Interviewer: The target is a Roadblock/LAMTOR2 domain-containing protein from a Candidatus Lokiarchaeota archaeon: MSDIKAIIEELSIDALESNTKIAAVAVISDSGTIIHQSENFDLMNQGDIILNVFKGDTSFELNNFNYTVIESSSEAIIAKSDSGMGYIIITKFQGGLLVVYAMPGADPELVLSFLKKYSPKLDNEL

The starting design is an 84-residue minibinder: PSRAVRKALELTERLARLPRIYAEDREEFSREVLRLFEDILEFIQEVKDNPNVKIRVYADYLNYKAWQIKIAAKILDRIKEEEQ

Co-folded model of the target and the binder:
Amino acid sequence: MSDIKAIIEELSIDALESNTKIAAVAVISDSGTIIHQSENFDLMNQGDIILNVFKGDTSFELNNFNYTVIESSSEAIIAKSDSGMGYIIITKFQGGLLVVYAMPGADPELVLSFLKKYSPKLDNEL
Amino acid sequence: PSRAVRKALELTERLARLPRIYAEDREEFSREVLRLFEDILEFIQEVKDNPNVKIRVYADYLNYKAWQIKIAAKILDRIKEEEQ
Repeated sequence: MSDIKAIIEELSIDALESNTKIAAVAVISDSGTIIHQSENFDLMNQGDIILNVFKGDTSFELNNFNYTVIESSSEAIIAKSDSGMGYIIITKFQGGLLVVYAMPGADPELVLSFLKKYSPKLDNEL
Repeated sequence: PSRAVRKALELTERLARLPRIYAEDREEFSREVLRLFEDILEFIQEVKDNPNVKIRVYADYLNYKAWQIKIAAKILDRIKEEEQ
């Protein structure tokens, strides 16, 4: 039993209470392995797609939806659905990536700021 | 109504029943939430190319509402444990 599930449960409760419009959460290792995913966020075999976004991809397809990276840094990615179906927001931690899906009405900068409260808690928990 | 609208209404009705299921049988709530997620994800894929953008957005909204209810149930579980 890892602390990852407990950390993601706290994040999910806080996300709801903070009205972030986060709707799904996943944790991916540095090797692309899916460590955790929300039941409504099936990333099976797509971990490499997420890793490649940090390697400079400016667009990607996830679960048959196309996304364009609209903000990028060494530690975080904000990607917007090309069809207006929300955002994929990714933060880096030591050992992997924290990935969320946020609804179209979300504020992606607020979501990213929120995630930065939690990504350090995942450091070295993989 | 179209097939997509009928499916959306069916899923909406299943969502609406979740709070009563939570109150009556907590383990059944967990099972129904999982089945509902599976069906909603399937519906999202089914309608991804539907020309009516409102149906596509609604399918995604169902996913969000189901997630909200699941997380709210965790909050209620904690409150009930605290009252004991």

Where do they meet?

Designer: The binder's second helix lies against target Glu39, Asn40 and Asn63 to Phe65. Its third runs from target Met85, Tyr101 and Met103, past Ala23, to a helix bearing Glu9, Glu10, Ile13 and Leu16. All structures and binding outcomes here are computed, not measured. Each variant is compared with the parent, the best design so far.

Interviewer: Binder Arg56 grazes target Met85, and Ile75 rests on target Ile13. Does predicted binding improve with Arg56 to Glu and Ile75 to Thr?

Designer: No, it is far worse, with no reliable placement on the target. Reversing a charge or putting a hydroxyl against greasy Ile13 could be responsible. The parent stays.

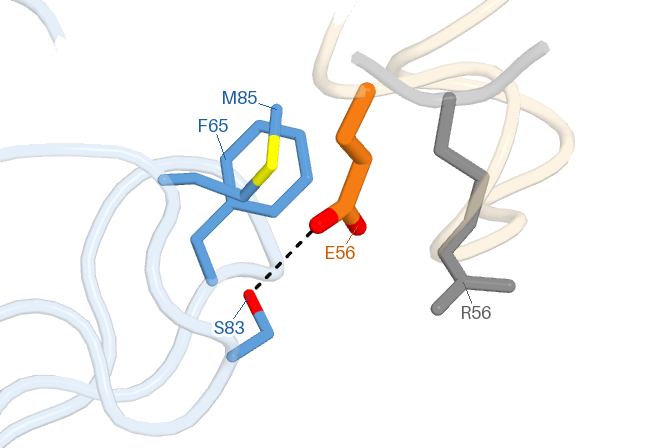
Arg56 to Glu near target Phe65, Ser83 and Met85, with the old side chain gray, the new orange and target residues blue. Here and below, any dashes link polar atoms that lie close in one sampled model; only those that persist from model to model count as bonds in the text.

Interviewer: Binder Lys48 lies against target Phe65. Rank Lys48 to Arg plus Ile75 to Leu against the parent.

Designer: They look equivalent in the prediction, so neither swap is kept. Arg48 leans on target Asn64 instead, and Leu75 only brushes Ile13 and Glu17. Preserving charge and hydrophobicity may explain the tolerance.

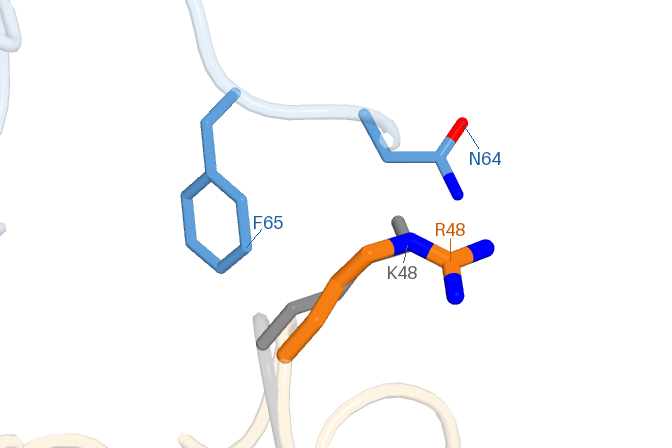
Lys48 to Arg beside target Asn64 and Phe65.

Interviewer: Binder Ile44 also meets target Phe65. Imagine only Ile44 to Val: how would affinity compare?

Designer: It is predicted to be lower, and the parent stands. Valine, a carbon shorter, apparently cannot reach the ring. Binder Gln68 also loses target Leu16, and Arg78 its salt bridge to Glu9.

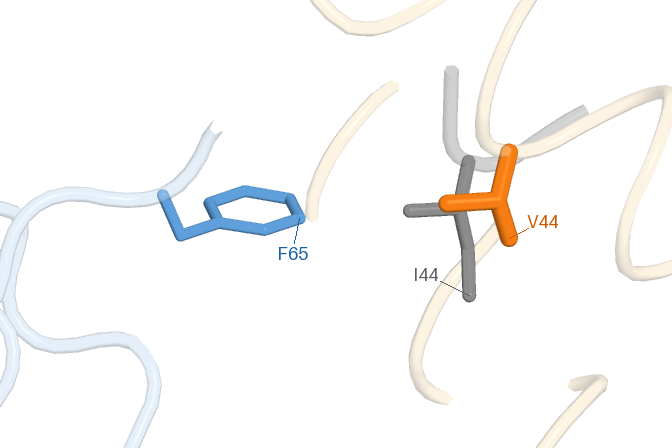
Ile44 to Val beside target Phe65.

Interviewer: Binder Leu41 touches target Asn40, while Tyr64 covers target Lys21, Ala23 and Met103. Do Leu41 to Ala and Tyr64 to Phe help?

Designer: No, predicted binding is worse and the pose uncertain, so both are dropped. Either leucine's bulk or tyrosine's hydroxyl might be missed.

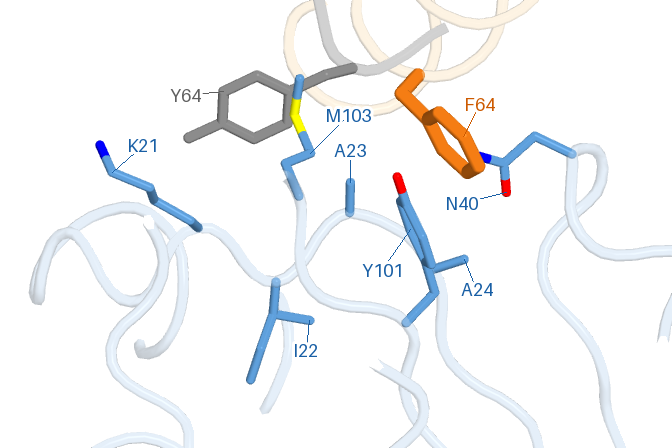
Tyr64 to Phe near target Lys21, Ala23 and Met103.

Interviewer: At the same Phe65 and Ala23 patches of the target, how does Ile44 to Val with Tyr64 to Leu rank?

Designer: The parent is predicted to bind far more strongly, and the variant has no dependable pose. Val44 alone costs less, which suggests that losing the broad aromatic ring adds to the damage.

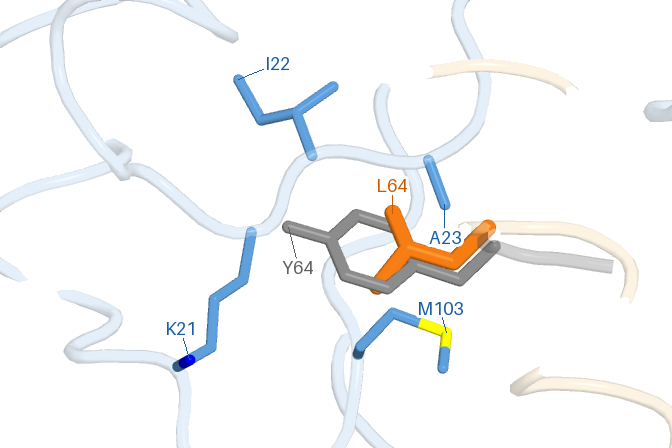
Tyr64 to Leu near target Lys21, Ile22, Ala23 and Met103.

Interviewer: Binder Val57 skims target Met85, and Ile75 sits on Ile13. What would Val57 to Lys with Ile75 to Val do?

Designer: Predicted affinity is higher, making this the new parent. Lys57 settles against Met85, plausibly through its long carbon stem, while Val75 keeps Ile13. Binder Tyr64 gains target Ile22, and Arg78 shifts from Ile13 toward Glu9. The swaps share the credit.

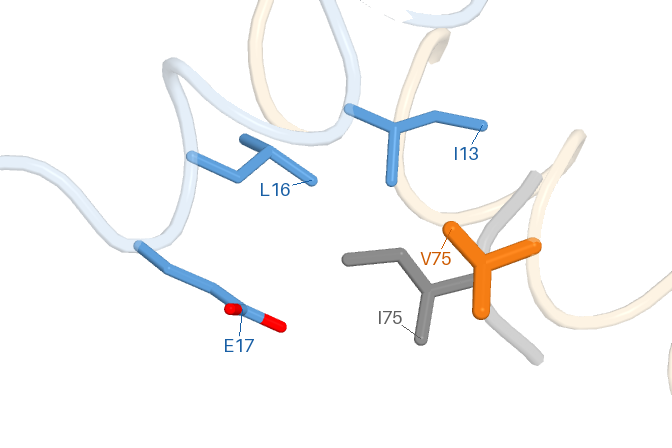
Ile75 to Val near target Ile13, Leu16 and Glu17.

Interviewer: Binder Trp67 contacts target Ser12, Ile22, Ala23 and Asn40. Is binding better with Trp67 to Phe?

Designer: Yes, it is predicted to be, and the swap is carried forward. Phe67 lies on target Ala23 and Ala24, and binder Tyr61 gains Met103, though Lys57 slips off Met85. The smaller ring may sit more snugly against the strand.

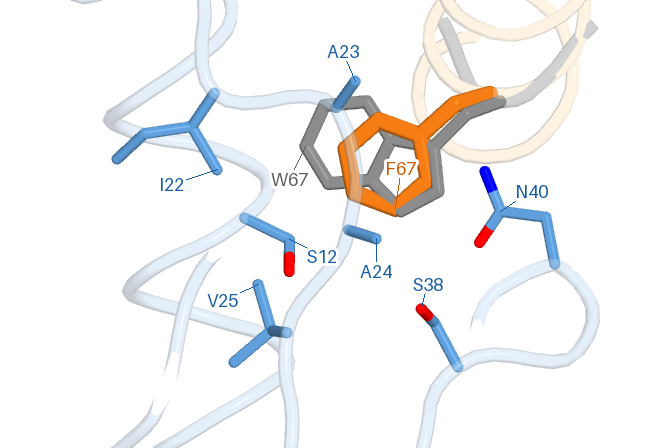
Trp67 to Phe among target Ser12, Ile22, Ala23, Ala24 and Asn40.

Interviewer: Binder Lys48 now touches target Asn64 and Phe65, and Lys74 pairs with target Glu9. Rank Lys48 to Tyr plus Lys74 to Arg.

Designer: The parent stays far ahead in predicted binding, and the variant cannot be placed reliably. Arginine preserves the charge, so crowding by the tyrosine is a possible cause, but it isn't isolated.

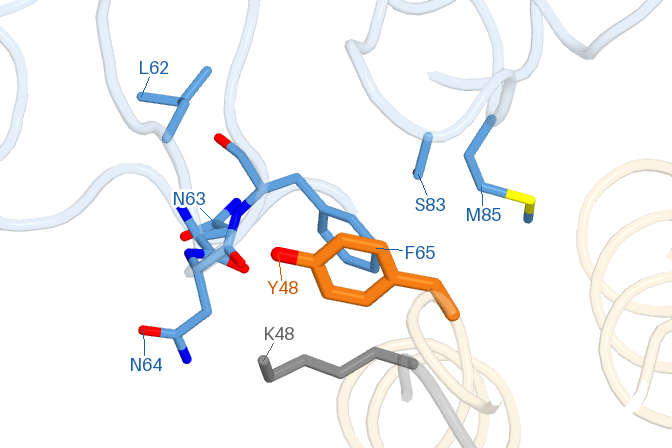
Lys48 to Tyr, overlaid on the parent's pose, near target Asn63, Asn64 and Phe65.

Interviewer: Binder Ala16 has no lasting target contact. Asp60 touches target Met85 and hydrogen-bonds to Tyr101. Imagine Ala16 to Leu with Asp60 to His.

Designer: I'd expect higher affinity, and this becomes the parent. His60 keeps the hydrogen bond and contacts target Phe65, Met85 and Pro104, while Lys57 reaches Met85 and Pro104. A polar ring probably suits this hydrophobic patch better than a carboxylate. Binder Leu16 remains off the interface but could contribute through the fold.

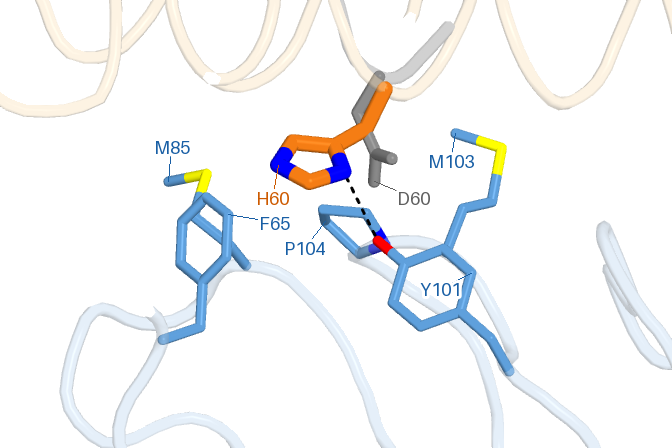
Asp60 to His among target Phe65, Met85, Tyr101, Met103 and Pro104.

Interviewer: Binder Gln45 hydrogen-bonds to target Asn64 and the backbone of target Asn63, with Lys48 against Asn64 and Phe65. Do Gln45 to Lys and Lys48 to Val improve binding?

Designer: No, the prediction is worse, so the parent holds. Lys45 just grazes Asn64, and Val48 retains only Phe65. Losing the amide's hydrogen bonds is a likely contributor.

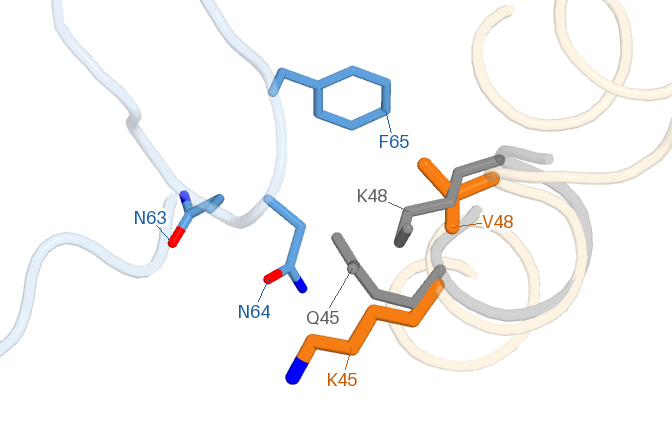
Gln45 to Lys and Lys48 to Val beside target Asn63, Asn64 and Phe65.

Interviewer: Binder Lys57 spans target Met85 and Pro104. Which binds more strongly, the parent or Lys57 to Ala?

Designer: The parent, by prediction, so lysine stays. Alanine touches Met85 but not Pro104, and binder His60 trades Pro104 for Met103. Reach seems to matter here.

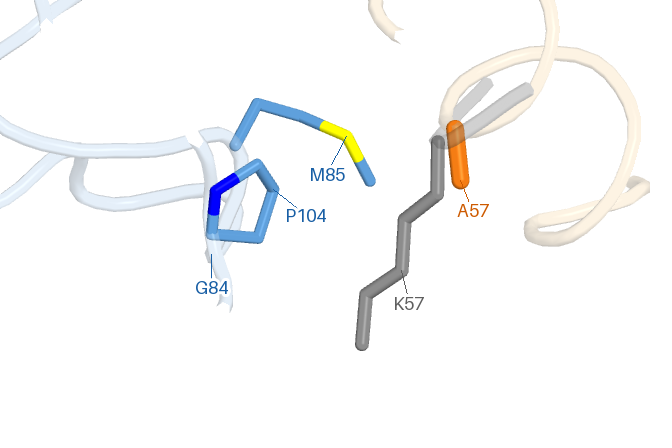
Lys57 to Ala near target Gly84, Met85 and Pro104.

Interviewer: Binder His60 bonds to target Tyr101 amid Phe65, Met85 and Pro104, and Gln68 touches target Leu16. Suppose His60 to Asn and Gln68 to Ile.

Designer: Computed affinity is far lower, and both are discarded. Ile68 still meets Leu16. Asn60 keeps the hydrogen bond but loses the ring's packing, and binder Arg56, Lys57 and Tyr61 all lose contacts nearby. The bond alone seems insufficient, though Ile68 may also hurt.

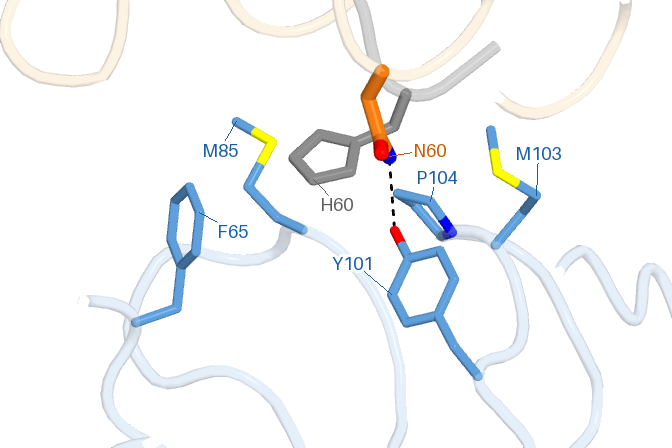
His60 to Asn among target Phe65, Met85, Tyr101 and Pro104.

Interviewer: Take those hydrogen-bonding binder residues together. Do Gln45 to Tyr and His60 to Trp bind better?

Designer: No, far worse in the prediction, leaving the parent unchanged. Tyr45 only skims target Asn64. Trp60 presses against Phe65, Met85 and Tyr101, but without the hydrogen bond or Pro104. Bulk apparently cannot replace the polar contacts lost at these positions.

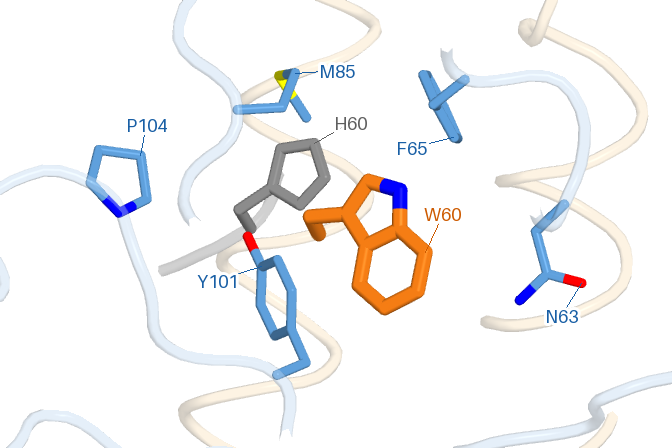
His60 to Trp near target Phe65, Met85, Tyr101 and Pro104.

Interviewer: Binder Asn63 hydrogen-bonds to target Asn40, and Lys70 forms a salt bridge with target Glu39. Rank Asn63 to Pro plus Lys70 to Trp.

Designer: The parent keeps a large predicted lead, and the variant finds no convincing pose. Proline may disrupt the helix, and tryptophan cannot form the salt bridge.

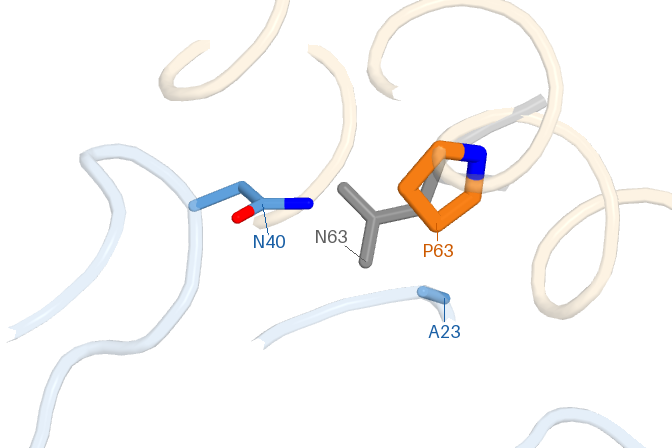
Asn63 to Pro, overlaid on the parent's pose, near target Ala23 and Asn40.

Interviewer: Imagine changing only that partner of target Glu39, with Lys70 to Glu.

Designer: Predicted affinity is roughly unchanged, so the parent remains. Glu70 hardly meets Glu39, binder Lys74 loses its bridge to Glu9, and His60 loses Pro104. The contacts don't explain this tolerance, though exposed salt bridges often contribute little.

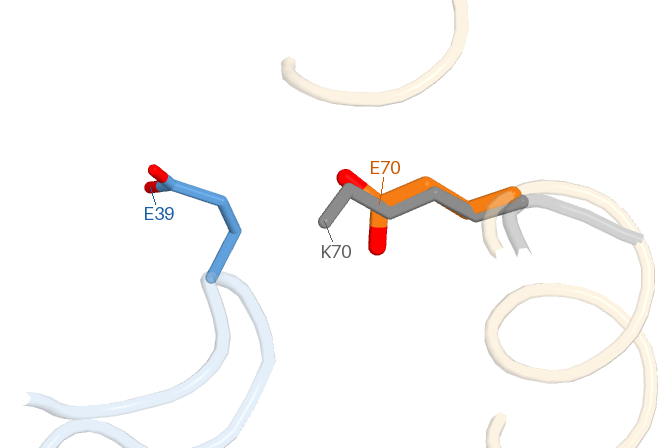
Lys70 to Glu beside target Glu39.

Interviewer: Binder Ile44 meets target Phe65, and Val75 meets target Ile13. Is binding better with Ile44 to Asn and Val75 to Thr?

Designer: No, it is predicted to be far worse, with no trustworthy pose, and neither is kept. Both put polar groups against hydrophobic partners, probably shedding water without compensation.

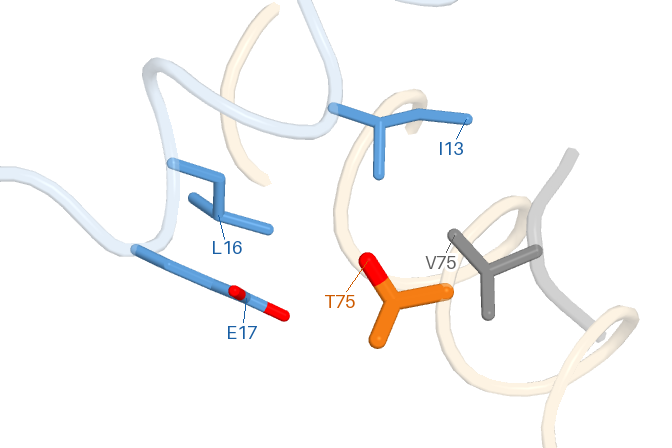
Val75 to Thr near target Ile13, Leu16 and Glu17.

Interviewer: Binder Phe37 lies on target Glu39 and Asn40, and Ala72 brushes target Leu16. How does Phe37 to Ile with Ala72 to Gln rank?

Designer: The parent is modelled as stronger and stays. Ile37 keeps both partners and Gln72 rests on Leu16, though binder His60 loses Pro104. The contacts offer no clear explanation.

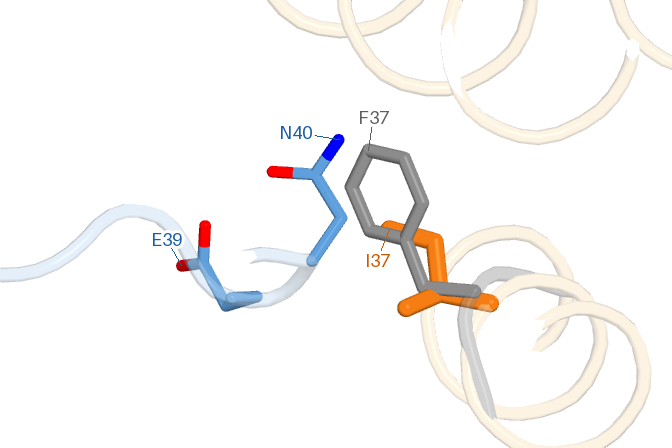
Phe37 to Ile beside target Glu39 and Asn40.

Interviewer: Binder Leu9 has no regular target contact, while Ile71 touches target Ser12, Ile13 and Leu16. What about Leu9 to Ile with Ile71 to Leu?

Designer: Predicted affinity is comparable, so neither is adopted. Ile9 stays off the interface, Leu71 retains only Ser12, and binder His60 trades Pro104 for Met103. Similar size and hydrophobicity may be enough here.

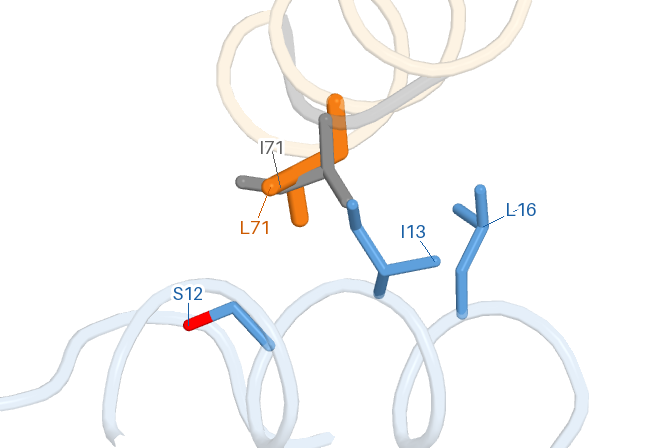
Ile71 to Leu near target Ser12, Ile13 and Leu16.

Interviewer: Which design is best overall?

Designer: The one carrying Ala16 to Leu, Val57 to Lys, Asp60 to His, Trp67 to Phe and Ile75 to Val. It is predicted to bind far better than the start, with a confidently modelled interface: PSRAVRKALELTERLLRLPRIYAEDREEFSREVLRLFEDILEFIQEVKDNPNVKIRKYAHYLNYKAFQIKIAAKVLDRIKEEEQ

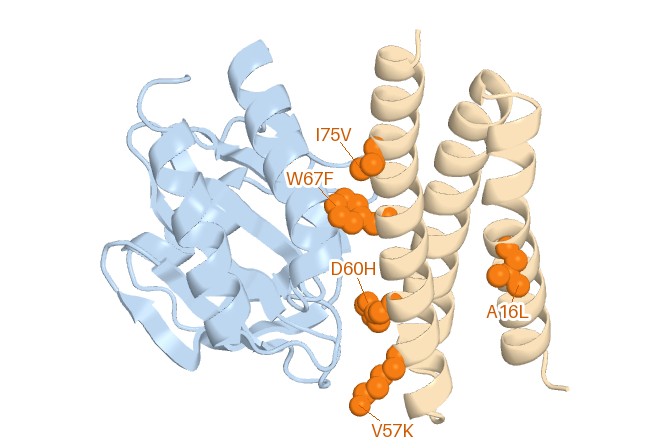
The final complex, with the target pale blue, the binder pale orange and side chains changed from the start as orange spheres.

Interviewer: So what does this target want from a binder?

Designer: The predictions favor well-fitted side chains over sheer bulk. Single swaps support isoleucine over valine at binder position 44 against target Phe65, phenylalanine over tryptophan at 67 against Ala23, and a long lysine over alanine at 57 against Met85 and Pro104.

Paired swaps, less conclusively, favor histidine at 60, which both packs and hydrogen-bonds to target Tyr101. They also support keeping binder Gln45 for the target's Asn63 and Asn64, Tyr64 over Ala23 and Met103, and a hydrophobic residue at 75 against Ile13. Binder Phe37, Leu41 and Asn63, around target Asn40, seem worth preserving too.

Positions 48 and 71 appear to accept close substitutes, and the salt bridge at 70 looks dispensable. The predictions argue against polar residues at 44 or 75, large rings at 45 or 48, and proline within the third helix, although each appears only alongside another swap.